Biochemist: What is the target, and where is the site?

Structural biologist: It is a BLUF domain-containing protein from Pseudomonadota. An antibody Fv is modelled against one helix and the neighbouring loops.

Biochemist: The target sequence is: MLVQLTYASRTAGILGAIDVKDILTASKRNNALVGVTGALCLSNGIFLQQLEGDKTEVNALYHRLLRDERHRDPAILDFSEITQRRFGSWSMGLLSTLEENRQLFQKYSVTRDFDPYAMSIPSLRAFFSEVVDNVRWLG

The starting Fv is: VH: QVQLVQSGAEVKKPGASVKVSCKASGYTFTDYMIEWVRQAPRQGLEWMGEINAGNGNTRLNQKFKDRVTMTRDTSTSTVYMELSSLRSEDTAVYYCARFDTIYGLDYWGQGTLVTVSS VL: DIVMTQTPLSLSVTPGQPASISCRSSQSFGPENSPGSWYWYLHKPGQPPQLLIYEVSNRFSGVPDRFSGSGSGTDFTLKISRVEAEDVGVYYCMQLKKTPITFGGGTKVEIK

A model of the two together, with the target as the first chain:
């Protein structure tokens, strides 16, 4: 059964450039090993992820994310059964460092600052729907 | 168009301090870290540290920890690197560079020559 | 600190001929140890360093396809299939596996 999980958390402590790169690399590898596809955004000290895959694998991955000490205040923002993948074969797309992605946030956010905790489910879904068309994908 | 423009060359005496500026344009300043790298005459490139332009947090090369301070001003999209207690071996070209999580140090400033002489 | 050893220190190349630059690290960059943490830069006279290759083998925007990167473990290579006059400068490898960020000692490429 395919599901889609939208998840947010806050960065814990001071993260340097290599820390951020390592988080992305680990997420990409781990997702590929269990057939999870998705996208990751990091902005304003907030991680925002949308993950797709088999219900059992997505649930197991979420429990692993909850134990990761590199973030705090984890929250499920949206969870649903889906009929097909949105991200295709992409194990993880990167969203967080391009001007286009920032403008895309502000299109769906009621505030100037990136705050997915405050976004409605319809806005989050619309944001990620448009992301597929505009994101740089890591191979 | 991403651009990093640095302050001009400086001549200093041993024991003084120097503050080099790096003004960013063409991208969202607060979403990126800025790295500082120097090159002494006839030597390779040496990483000095980094600053997160969004929150001001820094990570410094242990070699410079007690002598280097990095700051930023979000209103002018500018980062600063200050090196104190200058020695003759600090004579170098100092570069700022933007860190991108995919591309690494993708755009560099033009460099600032700092000369330390008696 | 991760030590990056570049060879050769200099190359004098006839225009149109290939060039190969090697970089070896003091620690392994195996598959499970951030294999994509290798970068190549060109420092042309009078210009800032410019990115050529990111994450071992990917060309940065605007970089001609005559440049290619490869490698794994401790050994990484930059190849230029046909050297042109505009390729003159000093080439550096860089690692993003561990702080401090470190660079190779450089390889000067000249046209003869």
């Amino acid at each position: 059964m395919l599901v889609q999980l939208t998840y947010a958390s806050r960065t814990a402590g001071i993260l340097g450039a290599i820390d951020v790169k390592d988080i992305l690399t680990a997420s990409k590898r781990n997702n590929a090993l269990v057939g999870v596809t998705g996208a990751l955004c990091l902005s304003n000290g907030i991680f925002l992820q949308q993950l797709e895959g088999d219900k059992t694998e997505v649930n197991a991955l979420y429990h692993r994310l909850l134990r990761d000490e590199r973030h705090r205040d984890p929250a499920i923002l949206d969870f649903s059964e889906i009929t097909q993948r949105r991200f295709g074969s992409w194990s993880m797309g990167l969203l967080s460092t391009l001007e286009e992605n920032r403008q895309l946030f502000q299109k769906y956010s009621v505030t100037r600052d990136f705050d997915p905790y405050a976004m409605s489910i319809p806005s989050l879904r619309a944001f990620f729907s448009e992301v597929v068309d505009n994101v740089r994908w890591l191979g | 168009q991403v651009q990093l423009v640095q302050s001009g060359a400086e001549v200093k005496k041993p024991g003084a301090s120097v503050k080099v500026s790096c003004k960013a344009s063409g991208y969202t300043f607060t979403d990126y870290m800025i790295e500082w790298v120097r090159q002494a005459p006839r030597q390779g490139l040496e990483w000095m540290g980094e600053i997160n332009a969004g929150n001001g947090n820094t990570r410094l090369n242990q070699k410079f920890k007690d002598r280097v301070t990095m700051t930023r001003d979000t209103s002018t999209s500018t980062v600063y690197m200050e090196l104190s207690s200058l020695r003759s071996e600090d004579t170098a070209v100092y570069y700022c560079a933007r860190f991108d999580t995919i591309y690494g140090l993708d755009y560099w400033g033009q460099g600032t020559l700092v000369t330390v002489s008696s | 600190d991760i030590v990056m050893t570049q060879t050769p220190l200099s190359l004098s190349v006839t225009p149109g001929q290939p060039a190969s630059i090697s970089c070896r690290s003091s620690q392994s960059f195996g598959p499970e140890n951030s294999p994509g943490s290798w970068y190549w830069y060109l420092h042309k006279p009078g210009q800032p360093p410019q990115l050529l290759i990111y994450e071992v083998s990917n060309r940065f925007s605007g970089v001609p396809d005559r440049f290619s990167g490869s490698g794994s473990g401790t050994d990484f290579t930059l190849k230029i299939s046909r050297v042109e006059a505009e390729d003159v400068g000093v080439y550096y490898c860089m690692q993003l596996k561990k702080t401090p960020i470190t660079f190779g000692g450089g390889t000067k490429v000249e046209i003869k």

Structural biologist: Numbering is sequential along each chain, and binder residues are marked VH or VL. All structures and binding effects here are computed predictions, not measurements.

Biochemist: What about VH F to Y at position 99, with VL K to H at position 98?

Structural biologist: VH F99 rests against target A17, and VL K98 grazes target I18. This mutant is predicted to bind far worse, with no reliable pose. The added hydroxyl may fit poorly against the helix, but either mutation could be responsible.

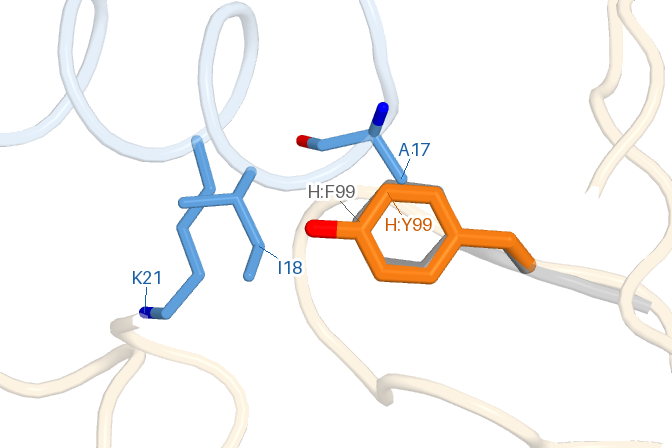
VH F to Y at position 99, overlaid on the parent's pose, with the old side chain gray, the new orange, and target A17, I18 and K21 blue. These views use one predicted model apiece and draw its polar contacts as dashes; the text follows the consensus of the predictions, so the two can differ.

Biochemist: And VH D to R at position 100, with I to L at position 102?

Structural biologist: VH D100 forms a salt bridge with target R136, while VH I102 touches target L94, R136 and L138. Predicted binding is far worse, and no convincing pose emerges. Repulsion between the arginines is one plausible cause.

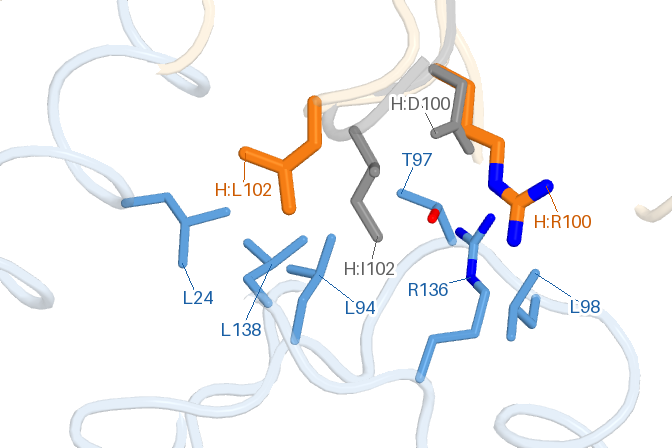
VH D to R at position 100 and I to L at position 102, overlaid near target L94, R136 and L138.

Biochemist: VH M to Y at position 33, with VL I to F at position 101?

Structural biologist: VH M33 lies against target G16 and A17; VL I101 just reaches target I18. The pair is predicted to bind far worse. Crowding is possible, but there is no dependable pose to check.

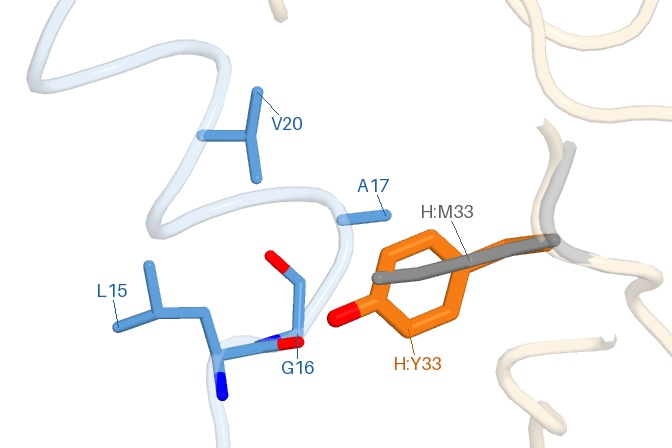
VH M to Y at position 33, overlaid near target G16 and A17.

Biochemist: VH M to F at position 33, with VL L to F at position 96?

Structural biologist: VH M33 meets target G16 and A17, and VL L96 meets target K21. This mutant is predicted to bind better and becomes the parent. VH F33 also reaches target L15 and V20, while VL F96 covers target A17 and I18. VL K97 gains a salt bridge to target D22, and VL Y39 loses its hydrogen bond to target K21. Broader nonpolar packing probably helps, though neither mutation is isolated.

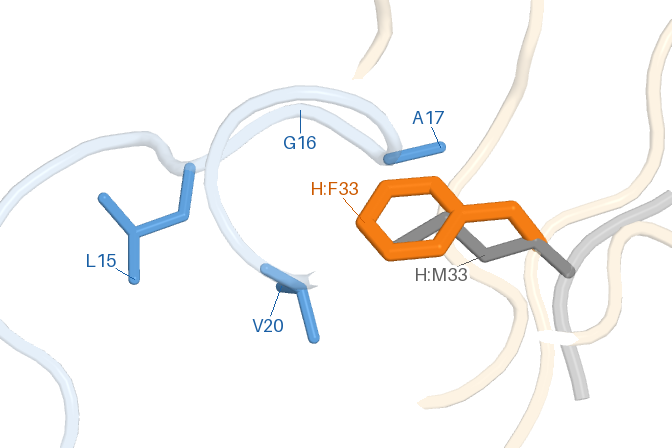
VH M to F at position 33, with target L15, G16, A17 and V20.

Biochemist: VH F to R at position 33, with F to L at position 99?

Structural biologist: VH F33 covers target L15, G16, A17 and V20; VH F99 touches target A17 and K21. The prediction is far worse binding, without a trustworthy pose. Burying a charge on that nonpolar patch could be costly.

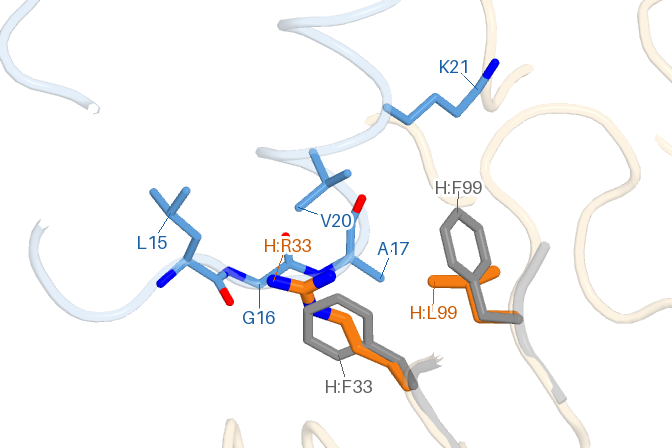
VH F to R at position 33 and F to L at position 99, overlaid near target A17, V20 and K21.

Biochemist: How about VH D to S at position 31, with F to Y at position 33?

Structural biologist: VH D31 hydrogen-bonds to target S43 and touches T97, while VH F33 covers its patch. This mutant is predicted to bind far worse and cannot be placed confidently. Losing the aspartate's contacts may contribute.

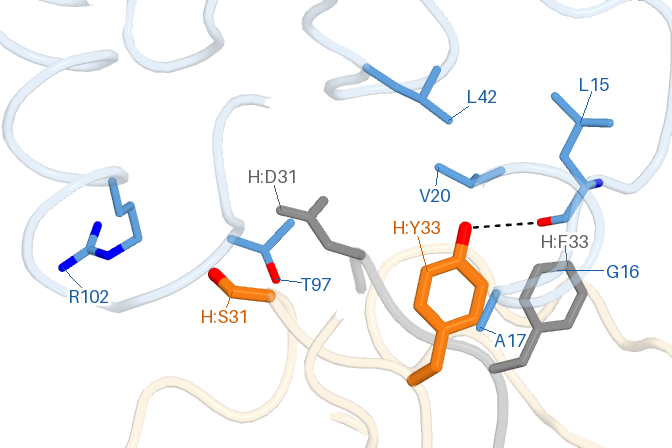
VH D to S at position 31 and F to Y at position 33, with target A17, V20 and T97.

Biochemist: VH I to M at position 102, with VL F to V at position 96?

Structural biologist: VH I102 contacts target L94 and L138; VL F96 contacts target A17 and I18. Predicted binding is about the same. The methionine only brushes the target, the valine meets target I18 and K21, and the bridge to target D22 disappears. New contacts between VH T101 and target K21 may compensate.

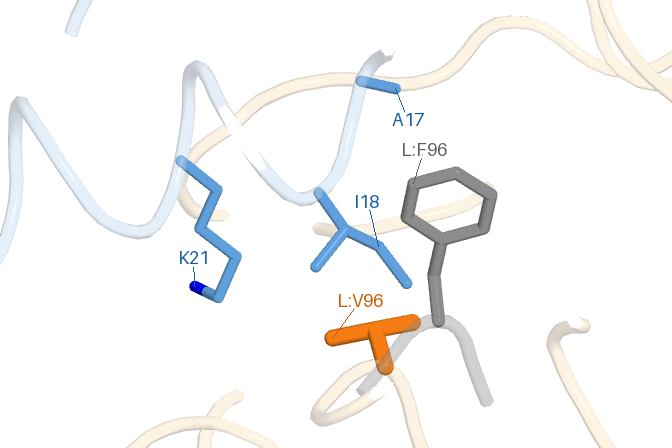
VL F to V at position 96, with target A17, I18 and K21.

Biochemist: VH F to I at position 33, with N to L at position 57?

Structural biologist: VH F33 fills its patch, and VH N57 leans on target I14. This one is predicted to bind worse. The leucine still meets target I14, but the isoleucine misses target L15 and V20, suggesting the ring's reach matters. VH R59 also loses a hydrogen bond to target I14.

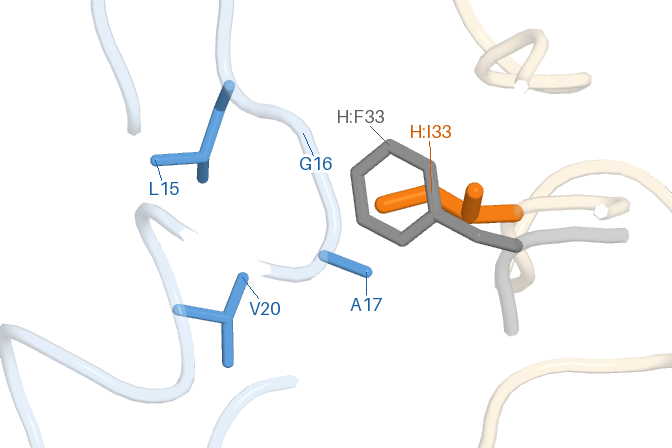
VH F to I at position 33, with target L15, G16, A17 and V20.

Biochemist: VL N to M at position 33, with K to Y at position 98?

Structural biologist: VL N33 has no lasting contact, and VL K98 skims target I18. Predicted binding is essentially unchanged, probably because both replacements stay just as peripheral.

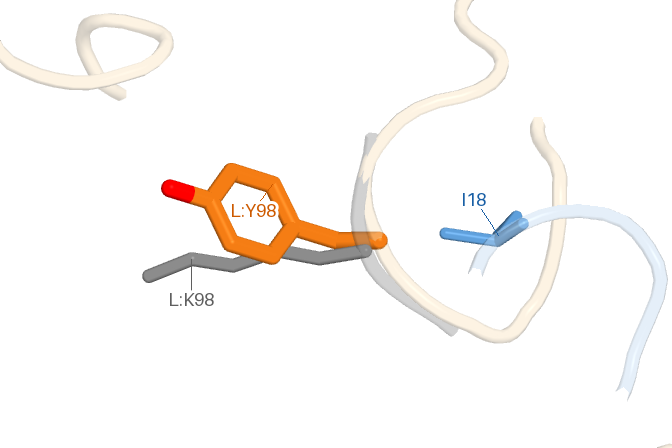
VL K to Y at position 98, with target I18.

Biochemist: VH F to M at position 33, with I to L at position 102?

Structural biologist: The ring covers the patch around target A17; the isoleucine touches target L94 and L138. Binding is predicted to be far worse, with no reliable pose. The starting design docks with VH M33, so losing the ring may be only part of the cause.

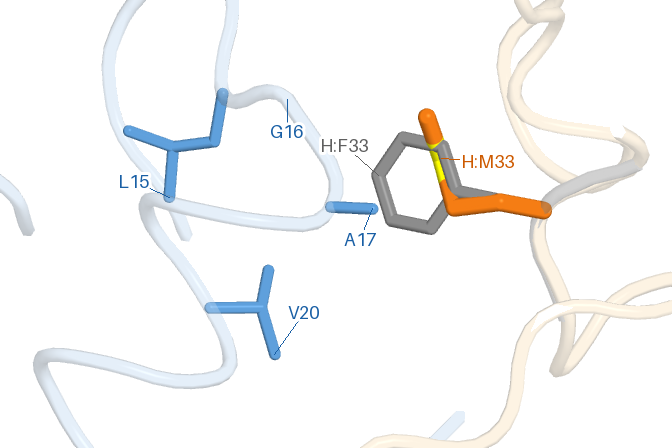
VH F to M at position 33, overlaid near target L15, G16, A17 and V20.

Biochemist: VH F to Y at position 33, with I to D at position 102?

Structural biologist: The same contacts are at stake, and the mutant is predicted to bind about as well as the parent. VH Y33 keeps the patch and hydrogen-bonds to the target L15 backbone, while VH D102 forms a salt bridge with target K28. Tyrosine can therefore fit, apparently depending on its partner mutation.

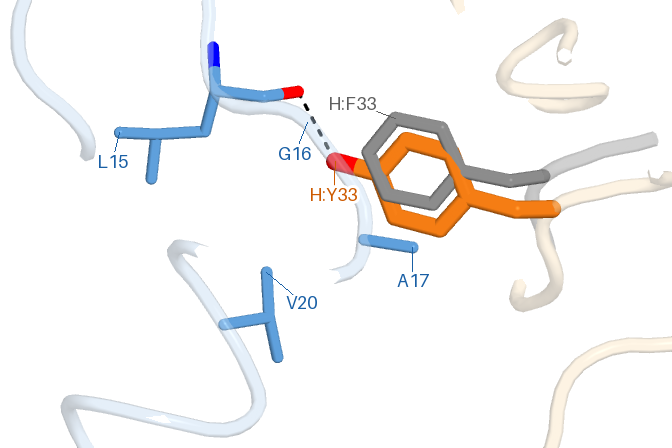
VH F to Y at position 33, with target L15, G16, A17 and V20.

Biochemist: VH F to P at position 33, with VL G to D at position 36?

Structural biologist: VH F33 spans its patch, and VL G36 lightly contacts target K21. Together the mutations give worse predicted binding. The aspartate reaches target T25, but the proline retains only target A17, so lost packing is a likely reason.

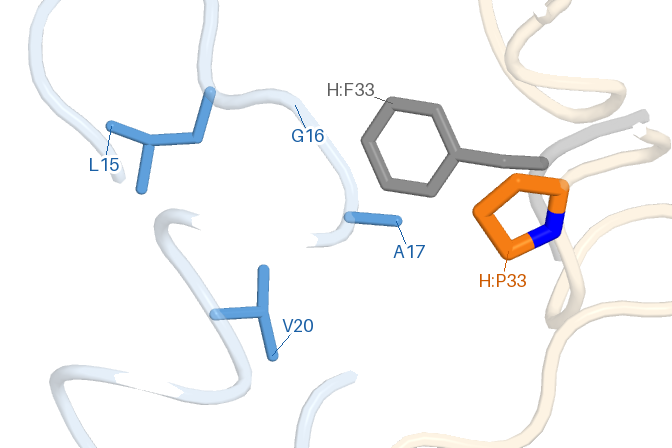
VH F to P at position 33, with target L15, G16, A17 and V20.

Biochemist: VH T to V at position 28, with T to L at position 101?

Structural biologist: VH T28 grazes target T97, E99 and R102; VH T101 touches target L24. Predicted to bind better, this mutant becomes the parent. VH V28 settles against target T97 and R102. VH L101 contacts target V20, K21, L24 and L94, and its backbone hydrogen-bonds to K21. Burying more nonpolar surface probably helps, through either mutation or both.

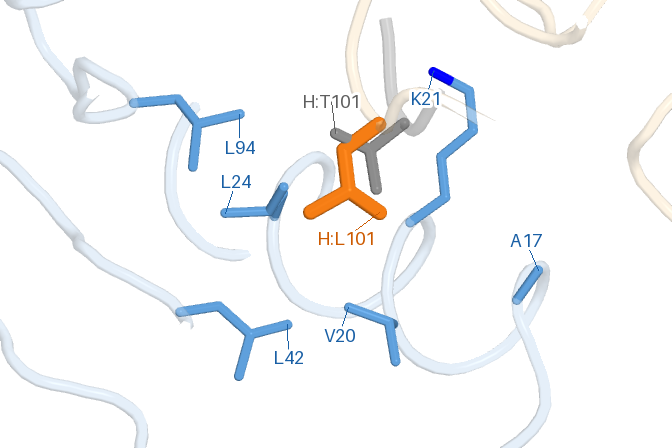
VH T to L at position 101, with target V20, K21, L24 and L94.

Biochemist: VH I to D at position 102, with VL F to L at position 96?

Structural biologist: VH I102 now touches target L94, R136 and L138; VL F96 touches target A17 and I18. The mutant is predicted to bind better and is carried forward. The pose shifts: VH D102 has no steady contact, VL L96 keeps target I18, and VH D31 replaces VH D100 in pairing with target R136. These contacts do not clearly explain the gain.

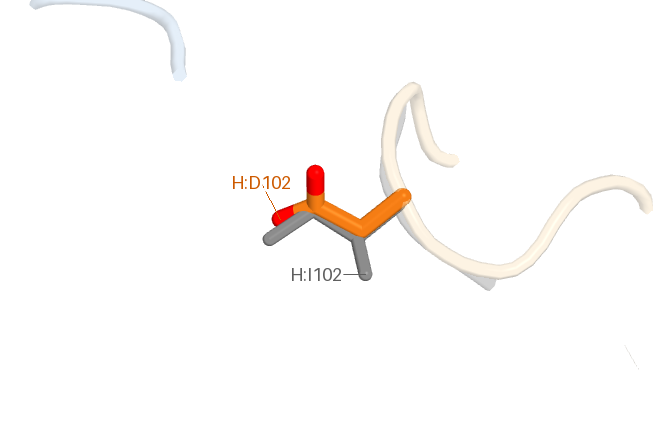
VH I to D at position 102, with the old binder overlaid on the new pose and no target residue close enough to draw.

Biochemist: VH G to L at position 54, with VL K to R at position 97?

Structural biologist: The VH G54 backbone hydrogen-bonds to target T97; VL K97 brushes target I18 and D22. Predicted binding is worse. The leucine rests on target S96 without that bonding, while the arginine stays marginal. Glycine probably lets the backbones approach closely.

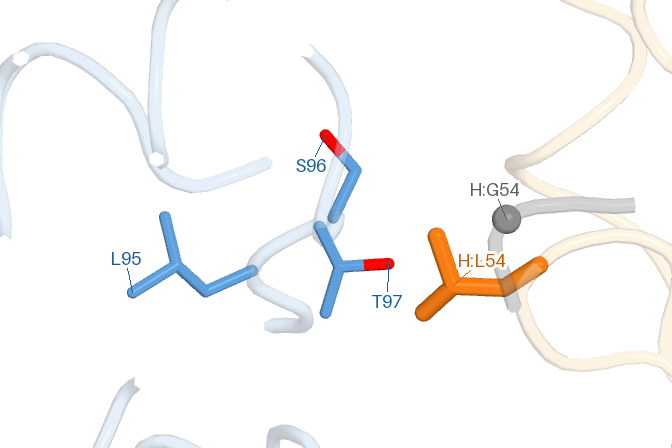
VH G to L at position 54, with target L95, S96 and T97.

Biochemist: Which design ranks highest overall?

Structural biologist: The one carrying VH V28, F33, L101 and D102, with VL back at its starting sequence. It is predicted to bind far better than the start, with moderate confidence in the interface: VH: QVQLVQSGAEVKKPGASVKVSCKASGYVFTDYFIEWVRQAPRQGLEWMGEINAGNGNTRLNQKFKDRVTMTRDTSTSTVYMELSSLRSEDTAVYYCARFDLDYGLDYWGQGTLVTVSS VL: DIVMTQTPLSLSVTPGQPASISCRSSQSFGPENSPGSWYWYLHKPGQPPQLLIYEVSNRFSGVPDRFSGSGSGTDFTLKISRVEAEDVGVYYCMQLKKTPITFGGGTKVEIK

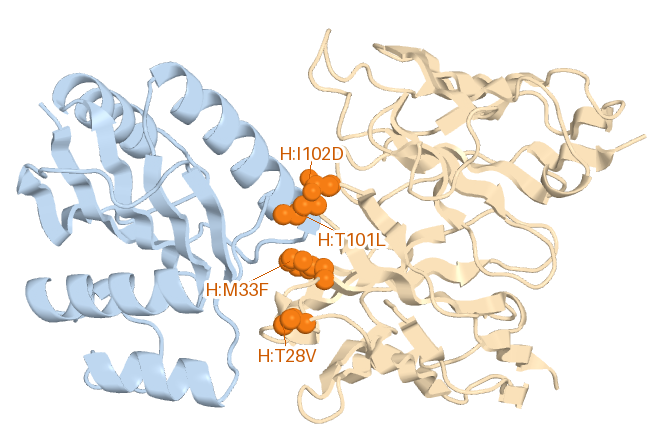
The final complex, target pale blue and binder pale orange, with side chains that differ from the start as orange spheres.

Biochemist: So what does this target want?

Structural biologist: The predictions favor nonpolar coverage of its helix: an aromatic ring at VH 33 over target G16, A17 and V20, leucine at VH 101 against target V20, K21 and L24, and VH F99 retained. Around that core, the best model has VH E50 and G54 hydrogen-bonding to target A17 and T97, and VH R59 and D31 pairing with target D19 and R136. VL 96 accepts several nonpolar side chains, and VH 102 need not be hydrophobic.

Because mutations come in pairs, individual blame is tentative. Still, the predictions argue against nonaromatic residues at VH 33, bulk at VH 54, arginine at VH 100, leucine at VH 102, and replacing VH D31 or F99.